# A helical minibinder against a bacterial dolichyl-phosphate beta-glucosyltransferase

The starting design is a 74-residue minibinder that lays two helices against a largely helical site on its target, a bacterial dolichyl-phosphate beta-glucosyltransferase. All structures and binding effects described here are predicted by computation, and none has been measured in a laboratory.

Target sequence: MDLSIVIPAFEESKKIARDVKAAAQFLNANSLTGEIIVVDDGSQDRTAEAAREVHVPSSVQLNVIRYEQHRGKGYGVRTGMKASKGAYAMFADCGLCIPYGNVLQGLELLKSNQADIAHGSRRHMQSDILQDQPWHRRFLSRTFKFTVRAMLGTPRELTDTQCGFKVYKGDVARELYGQCVTDGFLFDIEIILRAMRKGYRIAEFPVEWACDPDSRLSVTRTPWPVLVELYKLKRTMARNQRKK

Starting design: MTIEEIEEKYKEKRKEALDFLPMMFADYIEMAETGDPEEAYKIFKEQLQVHAFVLINQNLDFAEELKEQLEKEQ

Modelled complex:
């Protein structure tokens, strides 16, 4: 099995069927043997049902995992990665904002042994959204990157740590996500930190952005819950390092 | 790490964090001139408070590393 595609989903009954179809078409069009693992993170709508109803080619395996309570994107991605069997494993956000063909550059980096982990990065994308929301999106992005790096020591080279389009050597993904404990959106940062400790190489590749960003900054944009989560992660990583 | 190396490490971290403040202020000015000044100020104020806690956290890390190294050098 060449590639596992993990799709974390929460309240995506209207979109998930299209995403599963697109993932299956991508695998078939590129002659990749693969599996699609939809992880329904406790949706109350028909997300899991909508995913299960998709007809995929017999060469593609479809697995839909659902649990009752919403746990967070990190829990969802971790669940899918731990269940994955592919020589390579990826996750992609629901919504098809990054077409699956973009992963081929990341796969080439892994197959040529230039990296163990390849992150999609939106930094090379001409984003009308960043140009159309100049002050608050740029400011918050810059301050967030600095805060994370200053508190946790993430590499300066990584330009888009929160990108929802990443591919891994399969054994690397299963190892790192098997150790990951963050259930929320900062799971990306935890995986980066664990990869660095193990000496895994992380590379970035450019991706297209095919829709409006799903993430919008709320009017109550308080950084304190984020800071609390960063501090909790800092403490978690410090405890693991002292236990010897 | 020697005491001197720890001091230099945290001197560099502190310089980087303090040098970030002029950039935050420049962003605030742009936000205030191109959008709603009250909203720009609210966002800047909250982010500045977060940045202050980053500096405090760095000093706590500095104190902890110094203490650990002094205990090793007994």
């Amino acid at each position: 099995m060449d590639l596992s595609i993990v799709i974390p989903a929460f309240e995506e009954s209207k979109k998930i069927a299209r995403d599963v179809k697109a993932a299956a078409q991508f695998l078939n069009a590129n002659s990749l043997t693969g599996e699609i693992i939809v992880v329904d993170d406790g949706s109350q709508d028909r997300t899991a049902e909508a995913a299960r109803e998709v007809h995929v080619p017999s060469s593609v395996q479809l697995n839909v995992i659902r649990y009752e309570q919403h746990r967070g994107k990190g829990y969802g991605v971790r669940t899918g990665m731990k269940a994955s069997k592919g020589a390579y494993a990826m996750f992609a956000d629901c919504g098809l904002c990054i077409p699956y063909g973009n992963v081929l550059q990341g796969l080439e980096l892994l197959k040529s042994n230039q990296a163990d982990i390849a992150h999609g990065s939106r930094r090379h994308m001409q984003s009308d959204i960043l140009q159309d929301q100049p002050w608050h999106r740029r400011f918050l992005s810059r301050t967030f990157k600095f805060t994370v790096r200053a508190m946790l020591g993430t590499p300066r080279e990584l330009t888009d740590t929160q990108c929802g389009f990443k591919v891994y050597k399969g054994d690397v993904a299963r190892e790192l996500y098997g150790q990951c404990v963050t259930d929320g959106f900062l799971f990306d940062i935890e995986i980066i930190l664990r990869a660095m400790r193990k000496g895994y190489r992380i590379a970035e590749f450019p991706v297209e952005w095919a829709c409006d960003p799903d993430s919008r900054l709320s009017v109550t944009r308080t950084p304190w819950p984020v800071l609390v989560e960063l501090y909790k992660l800092k403490r978690t990583m410090a405890r693991n390092q002292r236990k010897k | 790490m020697t005491i001197e190396e720890i001091e230099e490490k945290y001197k560099e971290k502190r310089k980087e964090a303090l040098d970030f403040l002029p950039m935050m202020f420049a962003d605030y000015i742009e936000m205030a001139e191109t959008g709603d000044p009250e909203e720009a100020y609210k966002i800047f104020k909250e982010q500045l408070q977060v940045h202050a806690f980053v500096l405090i956290n760095q000093n706590l890390d500095f104190a902890e590393e110094l203490k650990e190294q002094l205990e090793k050098e007994q």

Below, residues numbered up to 74 belong to the binder and higher numbers to the target. Binder helix 1 sets A17, F20, M24 and M31 along a target stretch that includes W135, F139, T143 and F146. Helix 2 reaches F139 with I43 and Q47, then P223, L227 and M151 with V50, F53 and V54. Acidic binder residues pair with target arginines and a lysine around this nonpolar center. Each step mutates the working design, the best so far, and is judged against it.

Step 1. F20→I + E30→Q + F53→W. On helix 1, F20 lies against target R142, T143 and F146, and E30 forms a salt bridge with R138; on helix 2, F53 rests on L227. The predicted effect is strongly negative, and the starting design stays. The model cannot place the variant with confidence, so there are no new contacts to read. Losing an aromatic ring, removing a charge and enlarging another ring could each contribute.

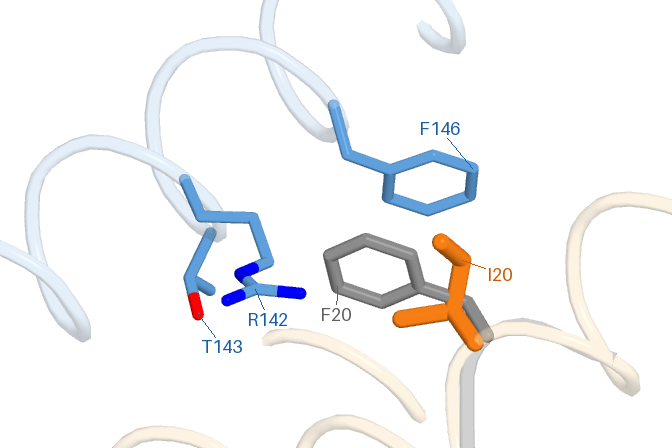
F20→I beside target R142, T143 and F146, with the old side chain gray, the new one orange and the target's residues blue. These views use one predicted model apiece and draw its polar contacts as dashes; the text counts only contacts that most of the models share.

Step 2. E16→D + A17→L + H51→Q. E16 of helix 1 touches target F146 and pairs with R149 and R156, while its neighbor A17 and helix 2's H51 also meet F146. The variant is predicted to bind better and becomes the working design. D16 retains only the R156 salt bridge, L17 lies against F146, and Q51 keeps its F146 contact while adding a hydrogen bond to T147. Elsewhere, F53 and N57 reach Y231, and V54 leaves T147. Fuller burial of F146 and a partner for the T147 hydroxyl are plausible gains, though the mutations cannot be credited separately.

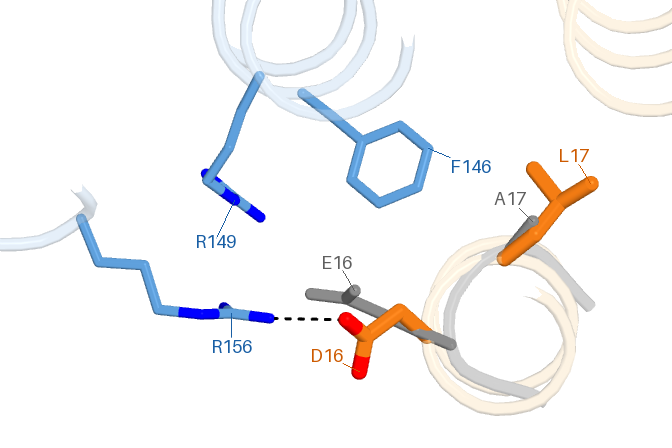
E16→D and A17→L with target F146, R149 and R156.

Step 3. K13→R + M31→L. Both are on helix 1, where K13 grazes target A150 and M31 spans W135, H136 and F139. This pair scores below the working design and is dropped. R13 finds no lasting partner, and L31 reaches only W135. Leucine is as hydrophobic as methionine but shorter and branched, so lost reach is the likelier explanation.

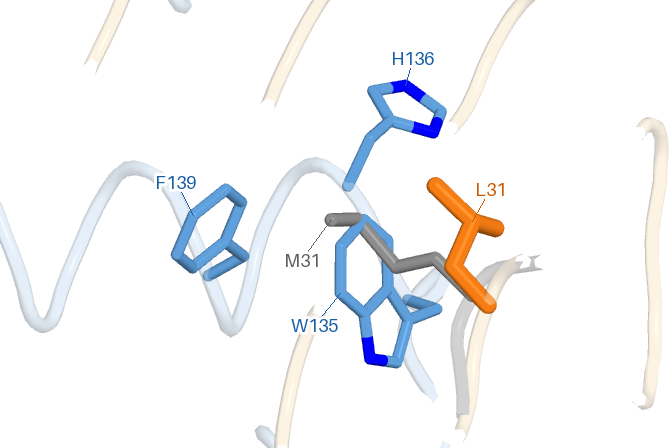
M31→L with target W135, H136 and F139.

Step 4. M31→E + V50→F + F53→L. M31 covers target W135, H136 and F139; on helix 2, V50 meets P223 and L227, and F53 meets M151, L227 and Y231. By the model, the variant is much less likely to bind, and it is discarded. E31 keeps only W135, F50 finds no new partners, and L53 just brushes L227. D27 gains a hydrogen bond to W135, but Q49 loses W224 and N57 loses M151 and Y231. Packing appears to thin along both helices, perhaps because a charge is ill suited to the aromatic patch and the larger F50 holds helix 2 away.

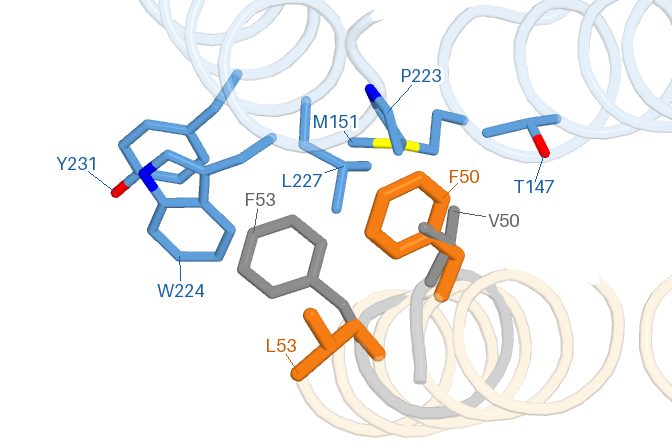
V50→F and F53→L among target M151, P223, L227 and Y231.

Step 5. F20→N + Q47→G + Q49→M. F20 contacts target R142, T143 and F146. On helix 2, Q47 lies against F139 and L140 and hydrogen-bonds to T143, while Q49 touches W224. The combination scores far below the working design and is not kept. No reliable bound arrangement emerges. Two of the mutations strip packing from around T143, and glycine also tends to destabilize a helix, so these are the natural suspects.

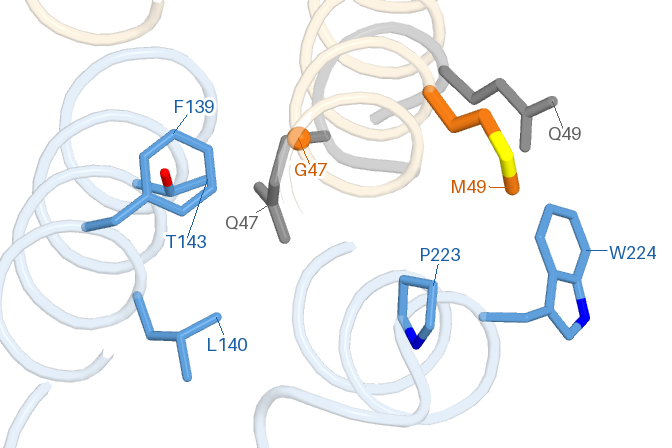
Q47→G and Q49→M with target F139, L140, T143 and W224.

Step 6. Q49→M + N57→D. On helix 2, Q49 rests against target W224, and N57 against M151 and Y231. The predicted effect is positive, and both mutations enter the working design. M49 stays on W224, while D57 turns to K234 and forms a salt bridge. V50 now touches W224 too, and E46 and E30 gain hydrogen bonds to W224 and W135, respectively. Methionine probably suits the indole face, and aspartate complements the lysine, though their shares are unknown. The result also suggests that Q49→M was not the trouble in step 5.

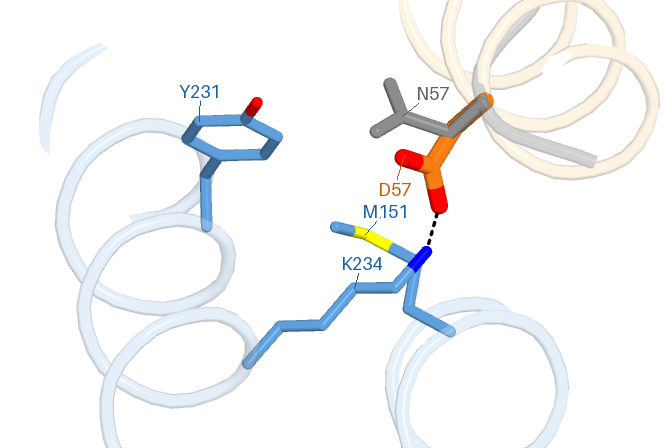
N57→D with target M151, Y231 and K234.

Step 7. E12→D + F44→Y + E71→K. E12 on helix 1 and E71 on helix 2 have no persistent target partners, and F44 on helix 2 only skims F139. Predicted binding is essentially unchanged, so the working design stands. D12 and K71 remain unengaged, and Y44 skims F139 as before. Even a charge reversal seems to pass unnoticed this far from the interface.

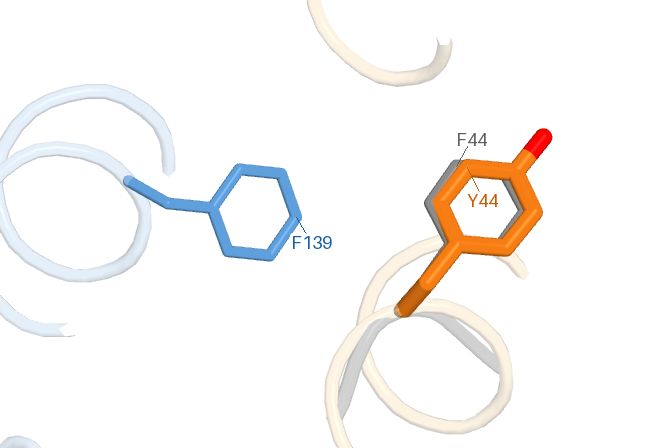
F44→Y near target F139.

Step 8. Y41→F + I43→L. Both lie on helix 2, where Y41 makes no regular contact with the target and I43 leans on F139. The variant scores about level with the working design and is not adopted. F41 stays out of contact, L43 lightly touches H136, F139 and R221, and Q47 adds packing against T143. Exchanging one aliphatic isomer for another apparently redistributes contact without adding much.

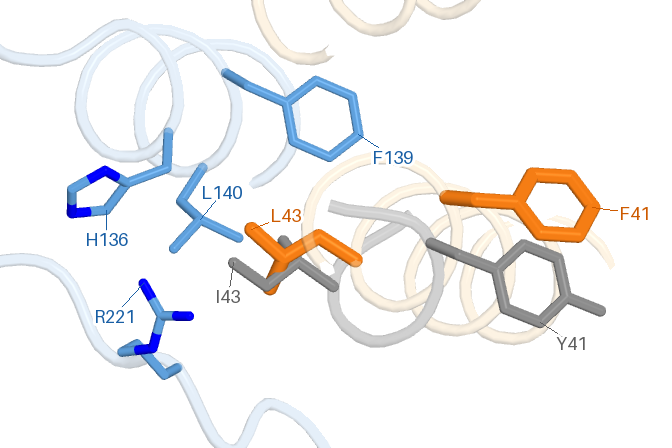
I43→L and Y41→F with target H136, F139, L140 and R221.

Step 9. F20→N + Q51→M. F20 covers target R142, T143 and F146, and Q51 touches F146 while hydrogen-bonding to T147. The variant is predicted to bind far worse and is set aside. N20 and M51 each retain only F146. Along helix 1, M24 loses F139 and T143, M23 and D27 settle against R142, and E30 trades its W135 hydrogen bond for a salt bridge with R138. The helix seems to shift without the phenyl ring, but methionine's inability to replace the T147 hydrogen bond may matter as well.

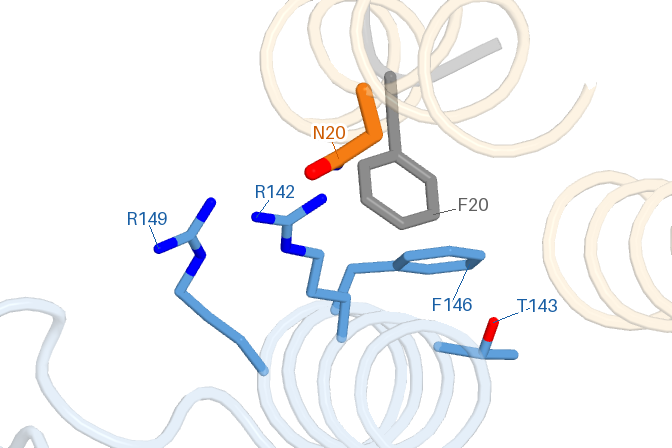
F20→N with target R142, T143, F146 and R149.

Step 10. D16→E + E30→P. In the working design, D16 only grazes target F146 and R156, while E30 lies against W135 and hydrogen-bonds to it. The predicted effect is neutral, and neither mutation is retained. The longer E16 forms a salt bridge with R156, and P30 touches W135 without the hydrogen bond. That bond may be dispensable, or the new salt bridge may offset its loss. Proline usually disrupts helices, and the contacts do not explain its tolerance here.

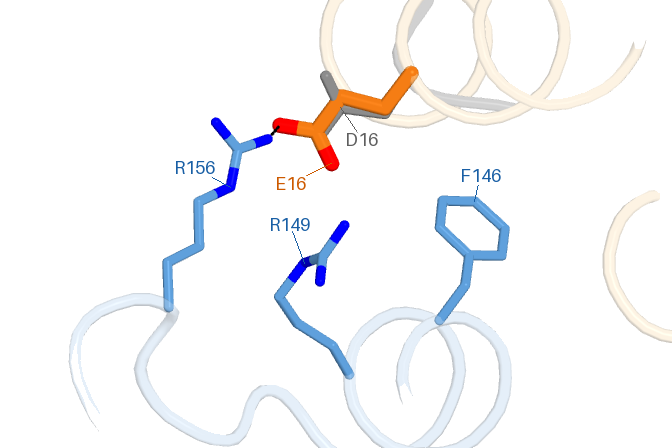
D16→E with target F146, R149 and R156.

Step 11. E30→M + T34→K + I43→Y. E30 hydrogen-bonds to target W135, T34 of helix 1 brushes the same residue, and I43 meets F139. The model makes binding much less likely, and the working design is retained. The variant's position on the target is uncertain. Tyrosine may be too bulky at 43, or the replacement of an acid and addition of a lysine may be unwelcome near the target's arginines.

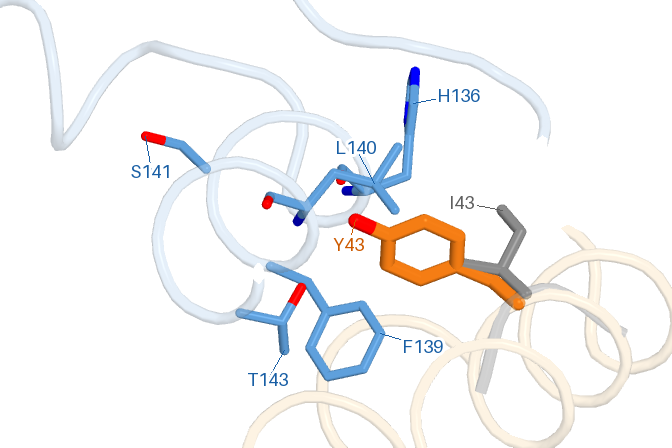
I43→Y, laid onto the earlier design's pose, with target H136, F139, L140 and T143.

Step 12. E30→W + F44→L. E30 touches and hydrogen-bonds to target W135, and F44 has only a glancing contact with F139. The pair scores far below the working design and goes no further. W30 lies against W135 without the hydrogen bond, L44 still glances off F139, and I43 and Q47 add contacts with H136 and T143. These changes hardly explain so large a drop, since P30 lacked the bond too. The bulk of tryptophan, or loss of a ring at 44 that supports the binder's own fold, could be responsible.

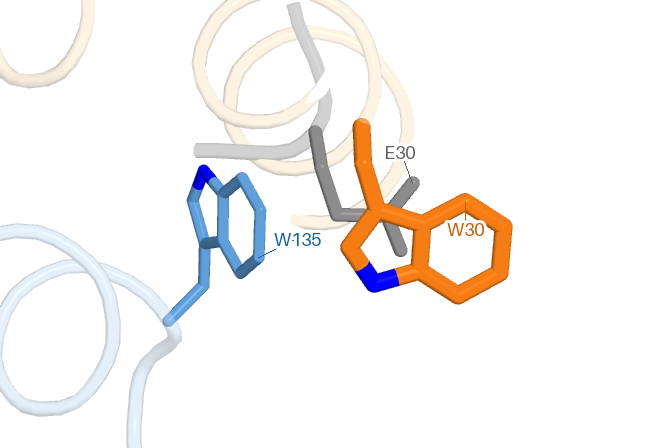
E30→W beside target W135.

Step 13. M31→K + E64→D. M31 lies across target W135, H136 and F139, and E64 on helix 2 forms a salt bridge with R242. The predicted effect is sharply negative, so both are left behind. The model offers no dependable complex. Lysine has methionine's reach but brings a charge to an aromatic patch, and the shorter aspartate may fall short of R242. With steps 3 and 4, this suggests that position 31 needs a side chain both long and nonpolar.

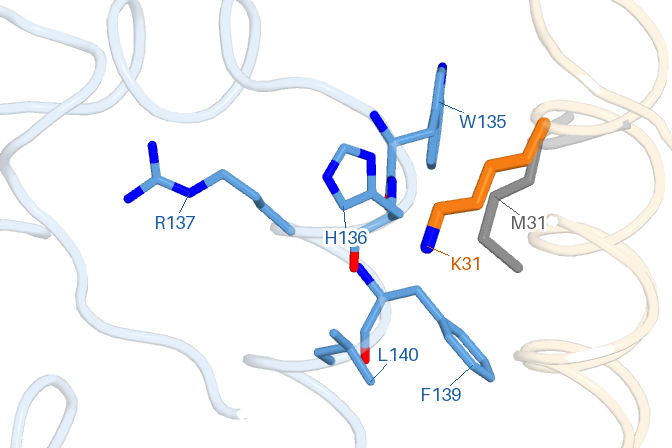
M31→K, laid onto the earlier design's pose, with target W135, H136, R137 and F139.

Step 14. F20→W + F53→Y + D61→N. F20 sits against target R142, T143 and F146, F53 against L227, and D61 on helix 2 pairs with K234. Predicted binding is far worse, and the working design carries on unchanged. The variant cannot be positioned with any certainty. Aromatic character alone is evidently insufficient: a larger ring at 20 or a hydroxyl at 53 may not fit, and asparagine gives up the charge that complements K234.

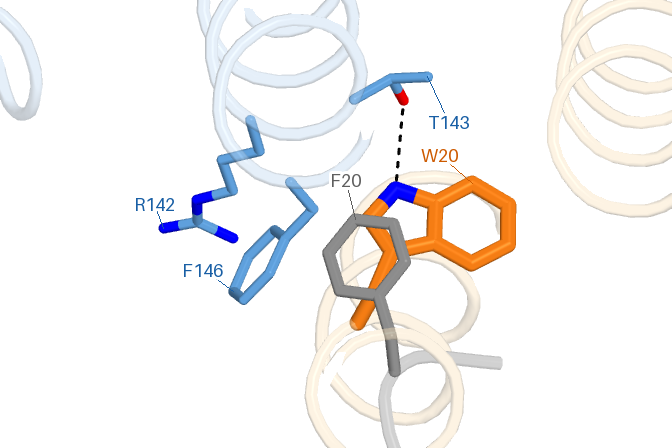
F20→W with target R142, T143 and F146.

Step 15. D16→E + I43→M + F53→M. D16 is in marginal contact with target F146 and R156, I43 touches F139, and F53 touches L227. By the model, binding is about as likely as before, and the mutations are not carried forward. E16 pairs with R156, M43 spreads over H136, F139 and L140, and M53 holds L227. Q47 gains packing on T143 but loses L140. Position 53 thus seems not to require a ring; flexible methionine may fill the space in a way the leucine of step 4 did not.

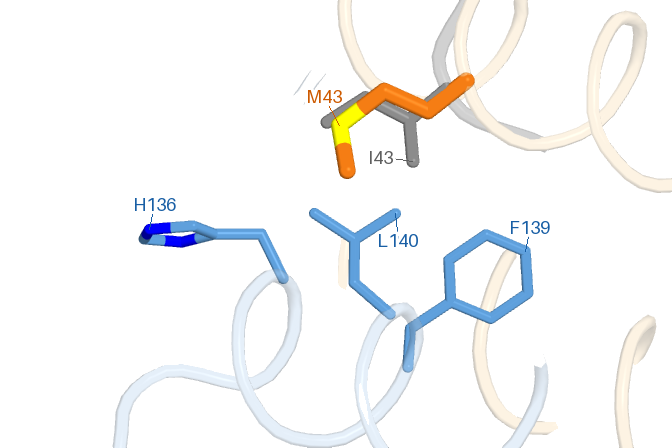
I43→M with target H136, F139 and L140.

Step 16. D16→E + E30→D + I43→L. D16 skims target F146 and R156, E30 hydrogen-bonds to W135, and I43 rests on F139. The variant scores roughly the same as the working design, which remains in place. E16 bridges to both R149 and R156, D30 pairs with R138, and L43 moves to W135 and H136, while E46 loses its hydrogen bond to W224. The added salt bridges bring no net gain, perhaps because water competes for exposed charges and other contacts are given up.

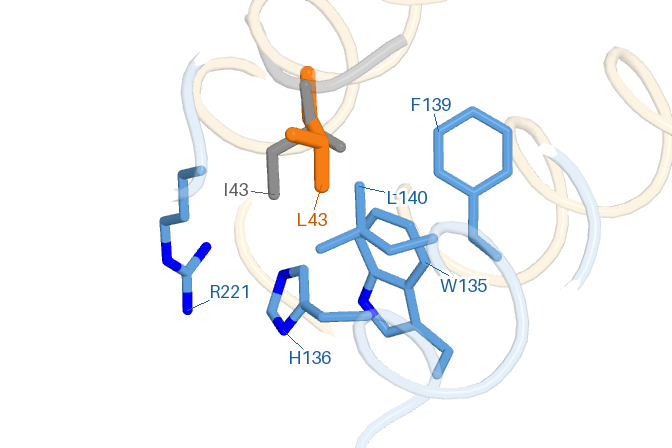
I43→L with target W135, H136, F139 and R221.

Step 17. M49→L + F53→E. One turn apart on helix 2, M49 lies against target W224 and F53 against L227. The variant is predicted to bind much worse and is dropped. No trustworthy complex is obtained. Putting a carboxylate against a leucine is the likelier cause, since burying a charge is costly, although leucine at 49 is never tested separately.

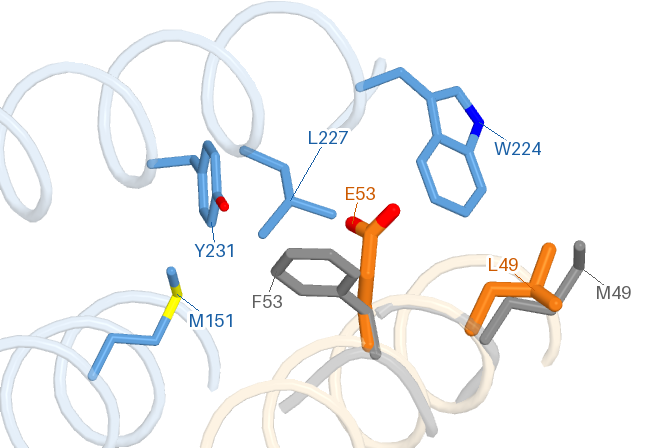
F53→E and M49→L, laid onto the earlier design's pose, with target M151, W224, L227 and Y231.

The best design overall is the one from step 6, carrying E16→D + A17→L + Q49→M + H51→Q + N57→D. It is predicted to bind far better than the starting design, and its interface is modelled with confidence.

Final design: MTIEEIEEKYKEKRKDLLDFLPMMFADYIEMAETGDPEEAYKIFKEQLMVQAFVLIDQNLDFAEELKEQLEKEQ

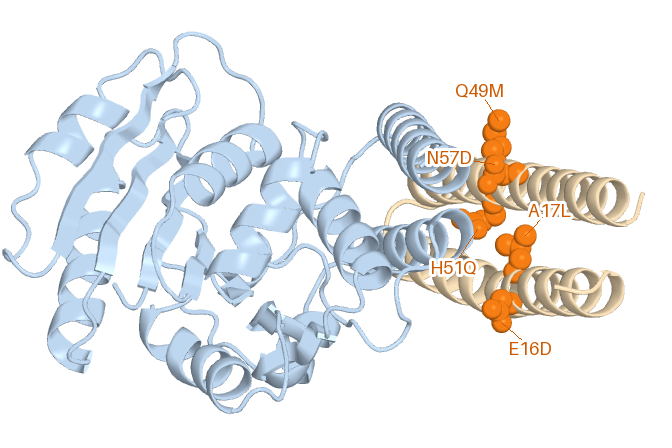
The whole final complex, with the target pale blue, the binder pale orange and the side chains that differ from the start shown as orange spheres.

The predictions favor a nonpolar center on both helices, although every mutation was tested in company and single-position preferences are inferred. On helix 1, that means L17 against target F146, phenylalanine at 20 across R142, T143 and F146, M24 on F139 and T143, and a long, uncharged M31 over W135, H136 and F139. On helix 2, it means M49 against W224, a compact V50 among P223, W224 and L227, phenylalanine or methionine at 53 against L227, and V54 on M151. Isoleucine, leucine and methionine all serve at 43.

Within this center, the favored design uses glutamines at 47 and 51 to hydrogen-bond to target T143 and T147. Around it, E46 bonds to W224, and acids meet the target's basic residues: D27 with R142, D57 and D61 with K234, and E64 with R242. Position 16 accepts either acid, and position 30 accepts either acid or proline, with no net predicted gain from extra salt bridges there.

The predictions argue against replacing F20 or M31, and especially against charges at 31 or 53. Glycine at 47, methionine at 51, larger side chains at 30 and new or enlarged rings at 43, 50 or 53 appear only in variants predicted to bind far worse, and are best avoided.